# Substitutions in a nanobody modelled against a DUF3870 protein

The target was a bacterial DUF3870 domain-containing protein, possibly one domain of it.

Target sequence: MKEIKTVYFISYAKLPNNTSAGALLDYIGLGLYIDYQSGMIEDVAITLLTDEAKLYLKDLMVGFNLHERPLDELVQRIEFHYHGMSQKAIIVVLKAVYERYCHWKKENPTI

Starting nanobody, numbered sequentially along the chain: DVQLQESGGGLVQAGGSLRLSCAASGSVFSMDSMGWWRQAPGKEREFVARIIRNGYISLADSVKGRFTISIDSAENTLALQMNRLKPEDTAVYYCFAVDRGPYWGQGTQVTVSS

All structures were computed, and each substitution's effect was inferred from the score of the predicted interface rather than measured.

## Arg53Tyr and Asp99Ser

Arg53, in the nanobody's CDR2, lay against target Met40 and formed a salt bridge with Glu68, while the backbone of CDR3 Asp99 hydrogen-bonded to target Arg77. Substituting tyrosine and serine, respectively, was strongly disfavored by the calculation. No reliable complex emerged, and neither substitution could be blamed individually.

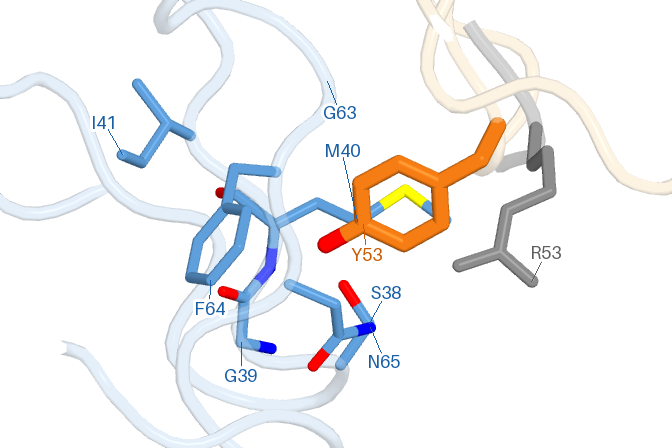
Arg53Tyr overlaid on the earlier pose near target Met40, Gly63 and Asn65, with the old side chain gray, the new one orange and target residues blue. Here and below, any dashes link polar atoms that lie close in one sampled model; the description keeps to bonds found in a majority of the models.

## Asn54Thr and Pro102Lys

CDR2 Asn54 hydrogen-bonded to target Asp35 and Glu42 and touched Met40; CDR3 Pro102 rested on target Leu60 and His81. With threonine and lysine in their places, the variant ranked about level with the starting design, which was retained.

Thr54 kept only the Met40 contact. Lys102 added contact with target Tyr56, a salt bridge to Asp59 and a backbone hydrogen bond to His81, but nanobody Arg53 lost its salt bridge. Gains and losses may have cancelled.

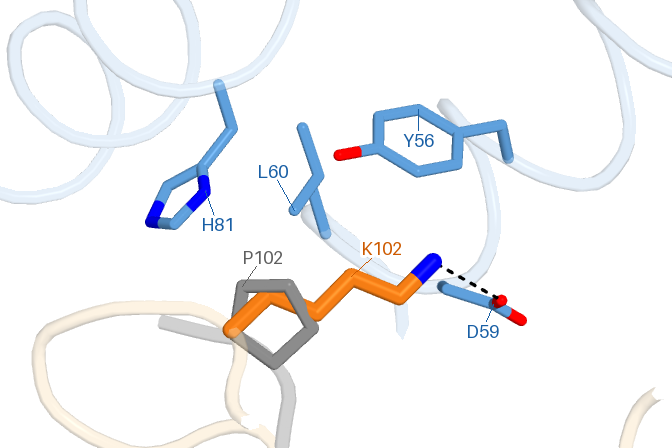
Pro102Lys with target Tyr56, Asp59, Leu60 and His81.

## Asn54Thr, Gly101Leu and Pro102Lys

The same pair was combined with leucine at CDR3 Gly101, which had only grazed target Arg77 and His81. This variant ranked better and became the working design.

Leu101 lay against target Phe80 and His81, and Lys102 again paired with Asp59. Since only the leucine distinguished this variant from the preceding one, it probably supplied the gain by covering an aromatic surface that glycine left exposed.

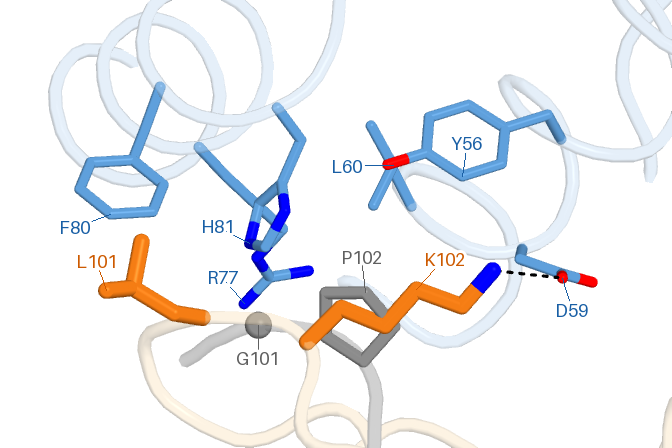
Gly101Leu and Pro102Lys with target Asp59, Leu60, Phe80 and His81.

## Ser33Ile

In the working design, CDR1 Ser33 hydrogen-bonded to the backbone of target Asp59. Isoleucine here was far inferior by the score and yielded no dependable pose. It lacks a hydroxyl, and its branched bulk may not fit so close to the target's main chain.

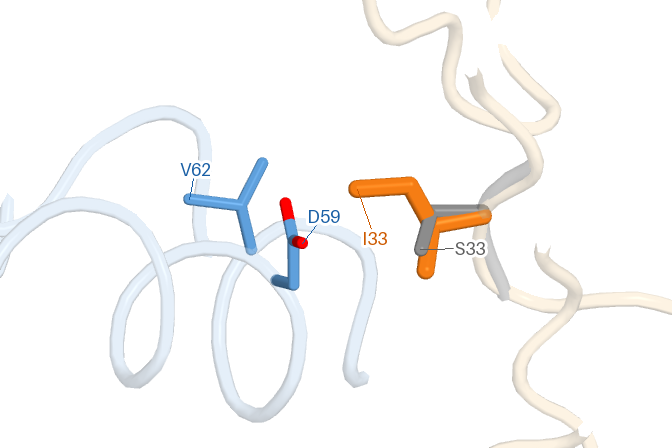
Ser33Ile beside target Asp59 and Val62.

## Arg50Val

CDR2 Arg50 lay along target Lys58 and Asp59, forming a salt bridge with the latter. The valine variant ranked far worse and could not be placed with confidence. A short, neutral side chain presumably offered neither the reach nor the charge to engage the aspartate.

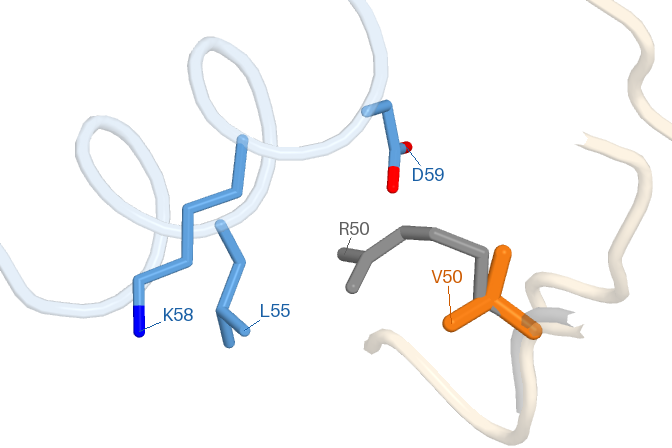
Arg50Val overlaid on the earlier pose, with target Leu55, Lys58 and Asp59.

## Val98Asn

CDR3 Val98 rested against target Arg77. The calculation disfavored asparagine in its place.

Asn98 still touched Arg77 and gained a hydrogen bond to the backbone of target Asp59, but nanobody Ser33 lost its own bond to that backbone. The amide thus brought no net gain in hydrogen bonding, and may have suited the arginine's aliphatic stem less well than valine.

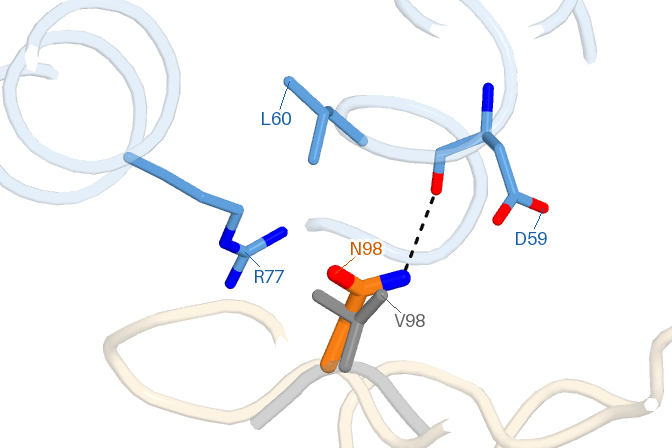
Val98Asn with target Asp59, Leu60 and Arg77.

## Arg50Ala and Ile52Gln

Alanine replaced the Arg50 that paired with target Asp59, and glutamine replaced CDR2 Ile52, which contacted target Val62 and Gly63. The variant was much inferior by the score, with no credible binding mode. Loss of the arginine could suffice as an explanation, given the valine result, leaving glutamine's effect unknown.

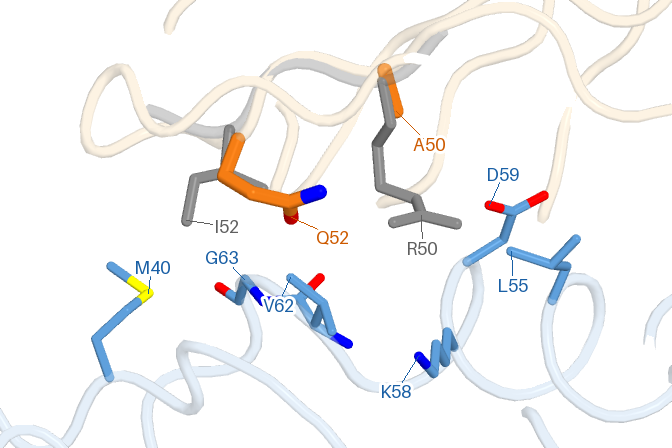
Arg50Ala and Ile52Gln overlaid on the earlier pose, with target Asp59, Val62 and Gly63.

## Ile52Thr

Ile52, lying against target Val62 and Gly63, was next shortened to threonine. The calculation favored this substitution, and it entered the working design.

Thr52 preserved both contacts, while nanobody Arg50 reached target Val62 and nanobody Tyr56 met target Glu42. The smaller branched residue may have let CDR2 settle more closely. Nanobody Ser33 lost its hydrogen bond, suggesting that this bond was dispensable and that crowding better explained the Ser33Ile result.

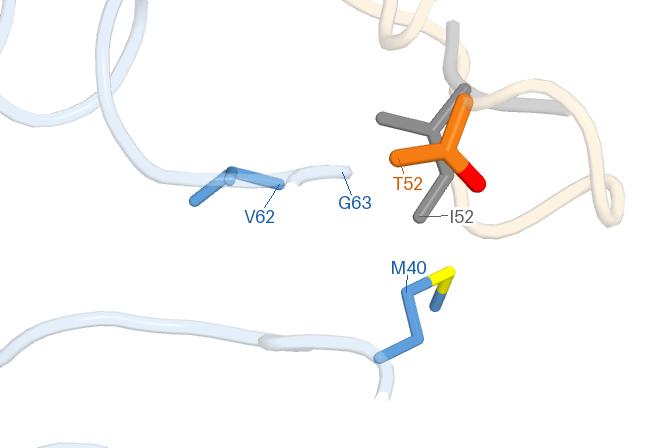
Ile52Thr with target Met40, Val62 and Gly63.

## Arg53Tyr

Nanobody Arg53, by now only brushing target Gly63, was changed to tyrosine on its own. The ranking was essentially unchanged, and arginine stayed.

Tyr53 contacted target Met40 and hydrogen-bonded to Asn65 without evident benefit. In this background, at least, the position did not require a positive charge.

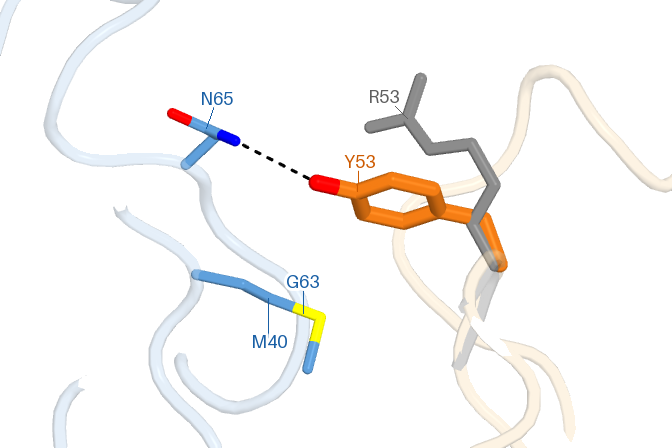
Arg53Tyr with target Met40, Gly63 and Asn65.

## Ile57Thr and Asp99Ser

CDR2 Ile57, which had no persistent target contact, became threonine, and Asp99, bonded through its backbone to target Arg77, became serine. The pair was superior by the score and was carried forward.

Thr57 remained out of steady contact, Ser99 kept the backbone bond, and CDR1 Asp32 gained contact with target Phe64. These contacts did little to explain the gain, which could not be assigned to either substitution. Both Arg53Tyr and Asp99Ser had now been tolerated, so their earlier poor showing probably reflected their combination or the starting background.

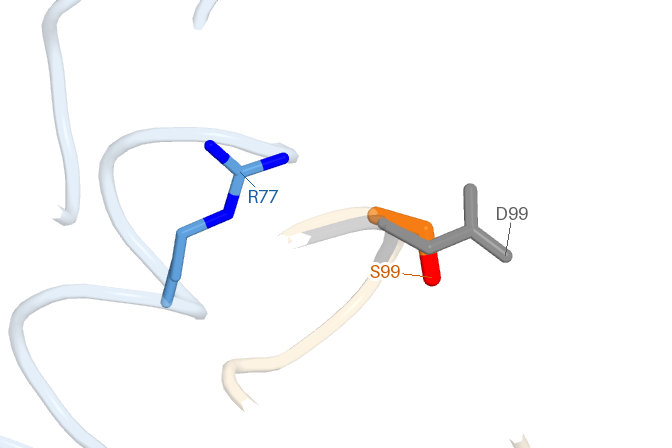
Asp99Ser beside target Arg77.

## Thr52Ile and Thr54Asn

Nanobody Thr52, now touching target Met40 and Gly63, and Thr54, touching Met40, were returned to their original identities. The double reversion ranked far worse.

Ile52 added contact with target Val62 and Asn54 hydrogen-bonded to Glu42, yet nanobody Asp32 lost target Phe64, and CDR3 Arg100 lost its backbone bond to target Arg77. Local gains in CDR2 may have come at the expense of the other loops' fit, although the two reversions were not separated.

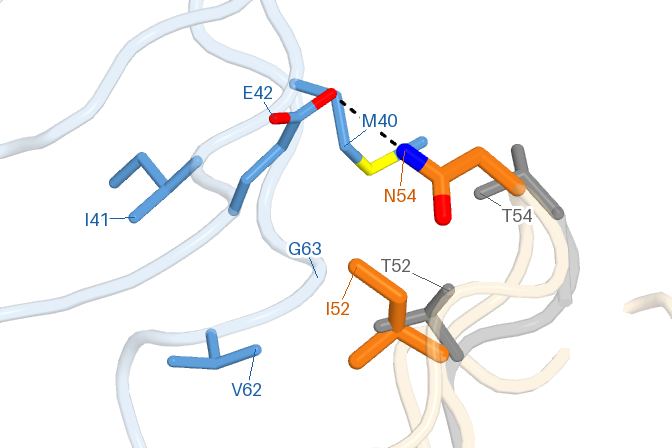
Thr52Ile and Thr54Asn with target Met40, Glu42, Val62 and Gly63.

## Tyr56His

The nanobody's Tyr56, in CDR2, leaned on target Glu42. Histidine made no appreciable difference to the score and was not adopted.

His56 only skimmed target Met40 and Glu42, and contacts between framework Trp37 and target Asp59 and between nanobody Thr52 and target Gly63 lapsed. The tyrosine's contact therefore seemed to contribute little.

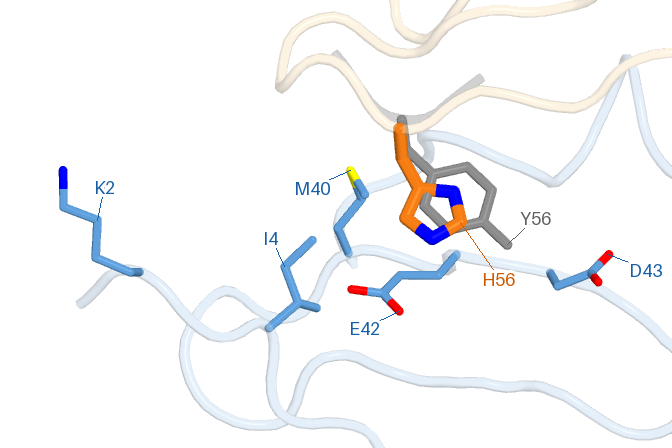
Tyr56His with target Met40, Glu42 and Asp43.

## Val98Trp

Nanobody Val98, in contact with target Arg77, was enlarged to tryptophan. The calculation heavily disfavored the variant and found no trustworthy pose. The indole was probably too large; together with the asparagine result, this suggested a preference for a compact, nonpolar residue.

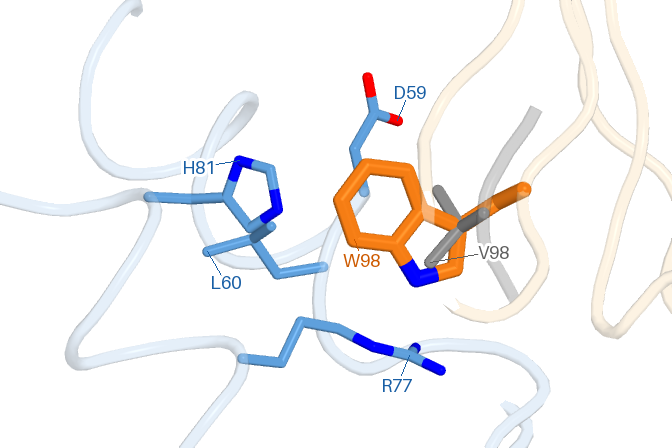
Val98Trp among target Asp59, Leu60, Arg77 and His81.

## Asp32Glu and Phe96Tyr

CDR1 Asp32 formed salt bridges with target Arg69 and Arg77 and touched Gly63 and Phe64, while CDR3 Phe96 adjoined target Asp59. Lengthening them to glutamate and tyrosine gave a variant that ranked much worse and had no well-defined pose.

Glutamate could have misplaced the carboxylate between the arginines, or the added hydroxyl could have crowded Asp59. Either or both may have been responsible.

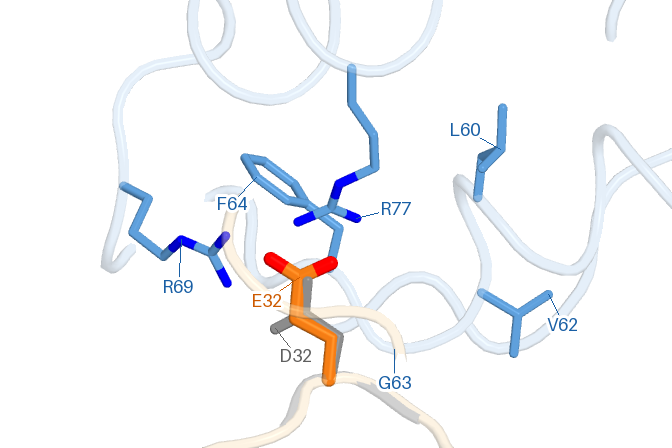
Asp32Glu overlaid on the earlier pose, with target Gly63, Phe64, Arg69 and Arg77.

## Arg53Thr, Thr54Asn and Ser99Pro

This variant altered nanobody Arg53, again paired with target Glu68; Thr54, against target Met40; and Ser99, whose backbone bonded to target Arg77. It was far inferior by the score, and its placement was uncertain.

Proline restricts the backbone and lacks an amide hydrogen, so it may have distorted CDR3 beside Arg77. The two CDR2 substitutions remained equally possible causes.

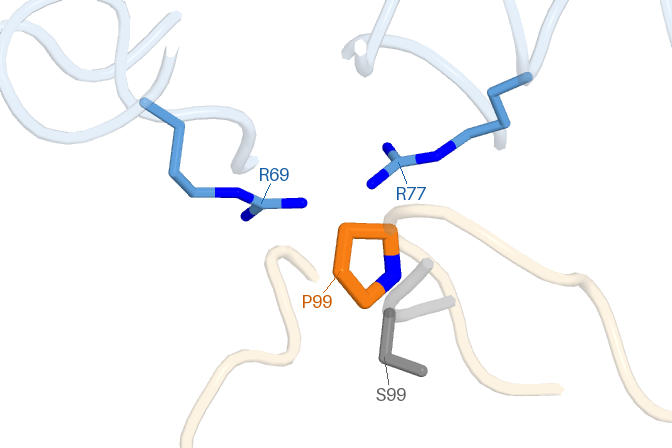
Ser99Pro overlaid on the earlier pose, with target Arg69 and Arg77.

## Ser99Trp and Lys102Tyr

Tryptophan replaced nanobody Ser99, the backbone partner of target Arg77. Tyrosine replaced Lys102, which paired with target Asp59 and contacted Leu60 and His81. The calculation showed no clear preference, so the working design stood.

Both backbone hydrogen bonds, to Arg77 and His81, survived. Trp99 reached target Arg69, while Tyr102 touched target Tyr56 and exchanged the Asp59 salt bridge for a hydrogen bond. Backbone placement may matter more at these positions than side-chain identity.

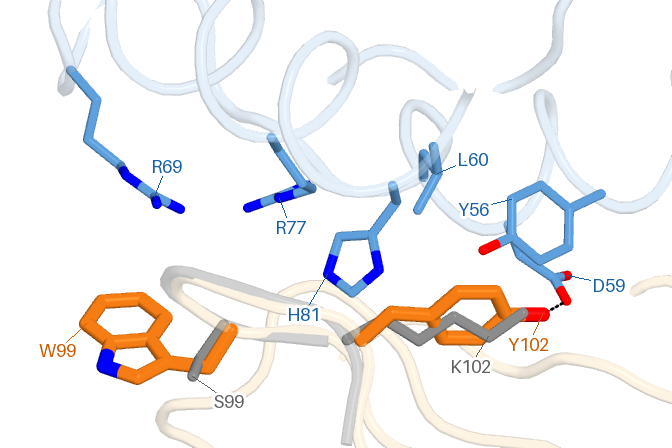
Ser99Trp and Lys102Tyr with target Asp59, Arg69, Arg77 and His81.

## Arg50Phe and Arg53Ala

Nanobody Arg50 now hydrogen-bonded to the backbone of target Leu55 and touched Lys58 and Val62, besides pairing with Asp59; Arg53 paired with target Glu68. Replacing them with phenylalanine and alanine was sharply disfavored, leaving no reliable model of the complex.

Every variant lacking Arg50 had fared this way, whereas Arg53 had once been replaced without cost. Position 50 was thus the likelier cause, as phenylalanine offers bulk without charge or hydrogen-bond donors.

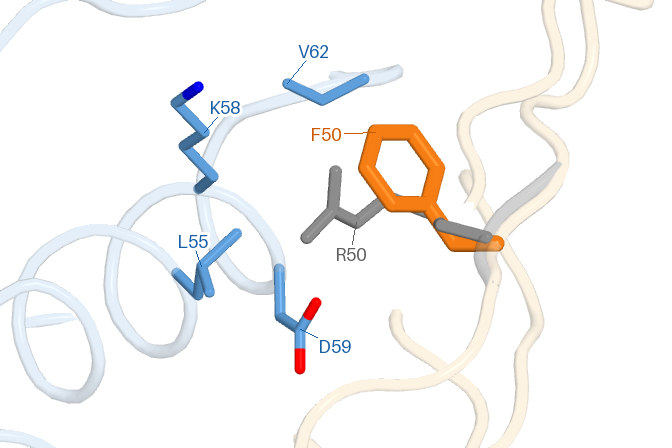
Arg50Phe overlaid on the earlier pose, with target Leu55, Lys58, Asp59 and Val62.

## Tyr56Trp

The nanobody's Tyr56, resting on target Glu42, was exchanged for tryptophan. This variant ranked worse.

Trp56 kept that contact and added a hydrogen bond to the Glu42 backbone. Framework Trp37 lost contact with target Asp59, but the same loss had been harmless with histidine. The larger ring may have fitted awkwardly, though the contacts gave no clear explanation.

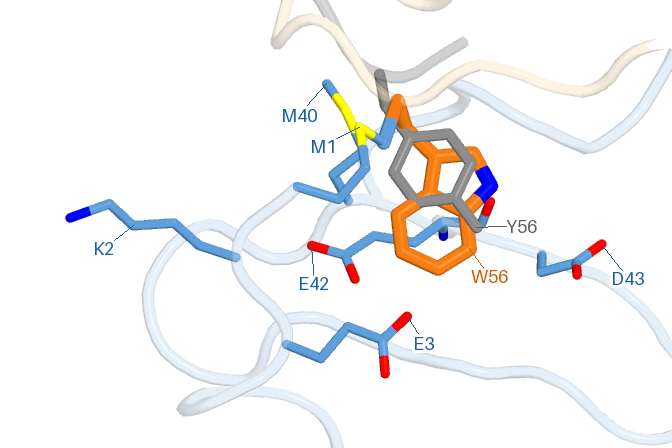
Tyr56Trp with target Lys2, Met40, Glu42 and Asp43.

## The final design and what the target favors

The best design carried Ile52Thr, Asn54Thr, Ile57Thr, Asp99Ser, Gly101Leu and Pro102Lys. It ranked far better than the starting nanobody, and its interface was predicted with confidence.

Final sequence: DVQLQESGGGLVQAGGSLRLSCAASGSVFSMDSMGWWRQAPGKEREFVARITRTGYTSLADSVKGRFTISIDSAENTLALQMNRLKPEDTAVYYCFAVSRLKYWGQGTQVTVSS

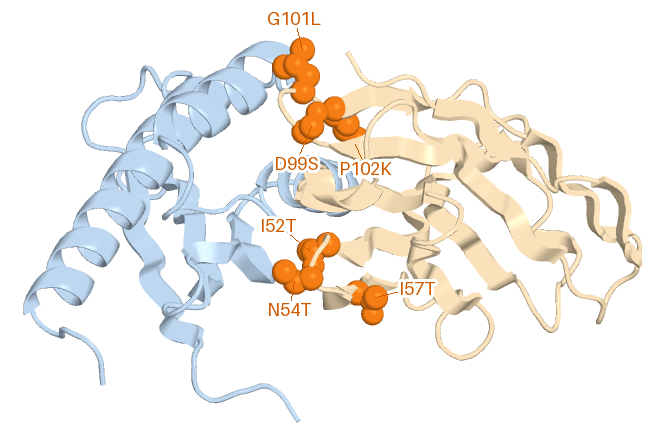
The final complex, with the target pale blue, the nanobody pale orange and side chains differing from the start as orange spheres.

The predictions favor a binder built around target Asp59, with arginine at nanobody position 50 as its principal partner and Trp37, Phe96 and Lys102 alongside. Nanobody Asp32 complements target Arg69 and Arg77, although its contribution was never isolated. In CDR3, the calculation favors compact, nonpolar valine at 98, leucine at 101 over target Phe80 and His81, and a backbone able to hydrogen-bond to Arg77 and His81. In CDR2, it favors threonine at 52, accompanied by threonine at 54, near target Met40 and Gly63.

Nanobody positions 53, 99 and 102 accepted aromatic residues in some backgrounds, and 56 accepted histidine, without gain. The predictions argue against removing Arg50, adding bulk at 33 or 98, and placing asparagine at 98 or tryptophan at 56. Combinations containing Asp32Glu, Phe96Tyr or Ser99Pro also warrant caution. Extra hydrogen bonds alone did not ensure a better rank; the modelled interface appeared to benefit more from side chains sized to fit the target's surface.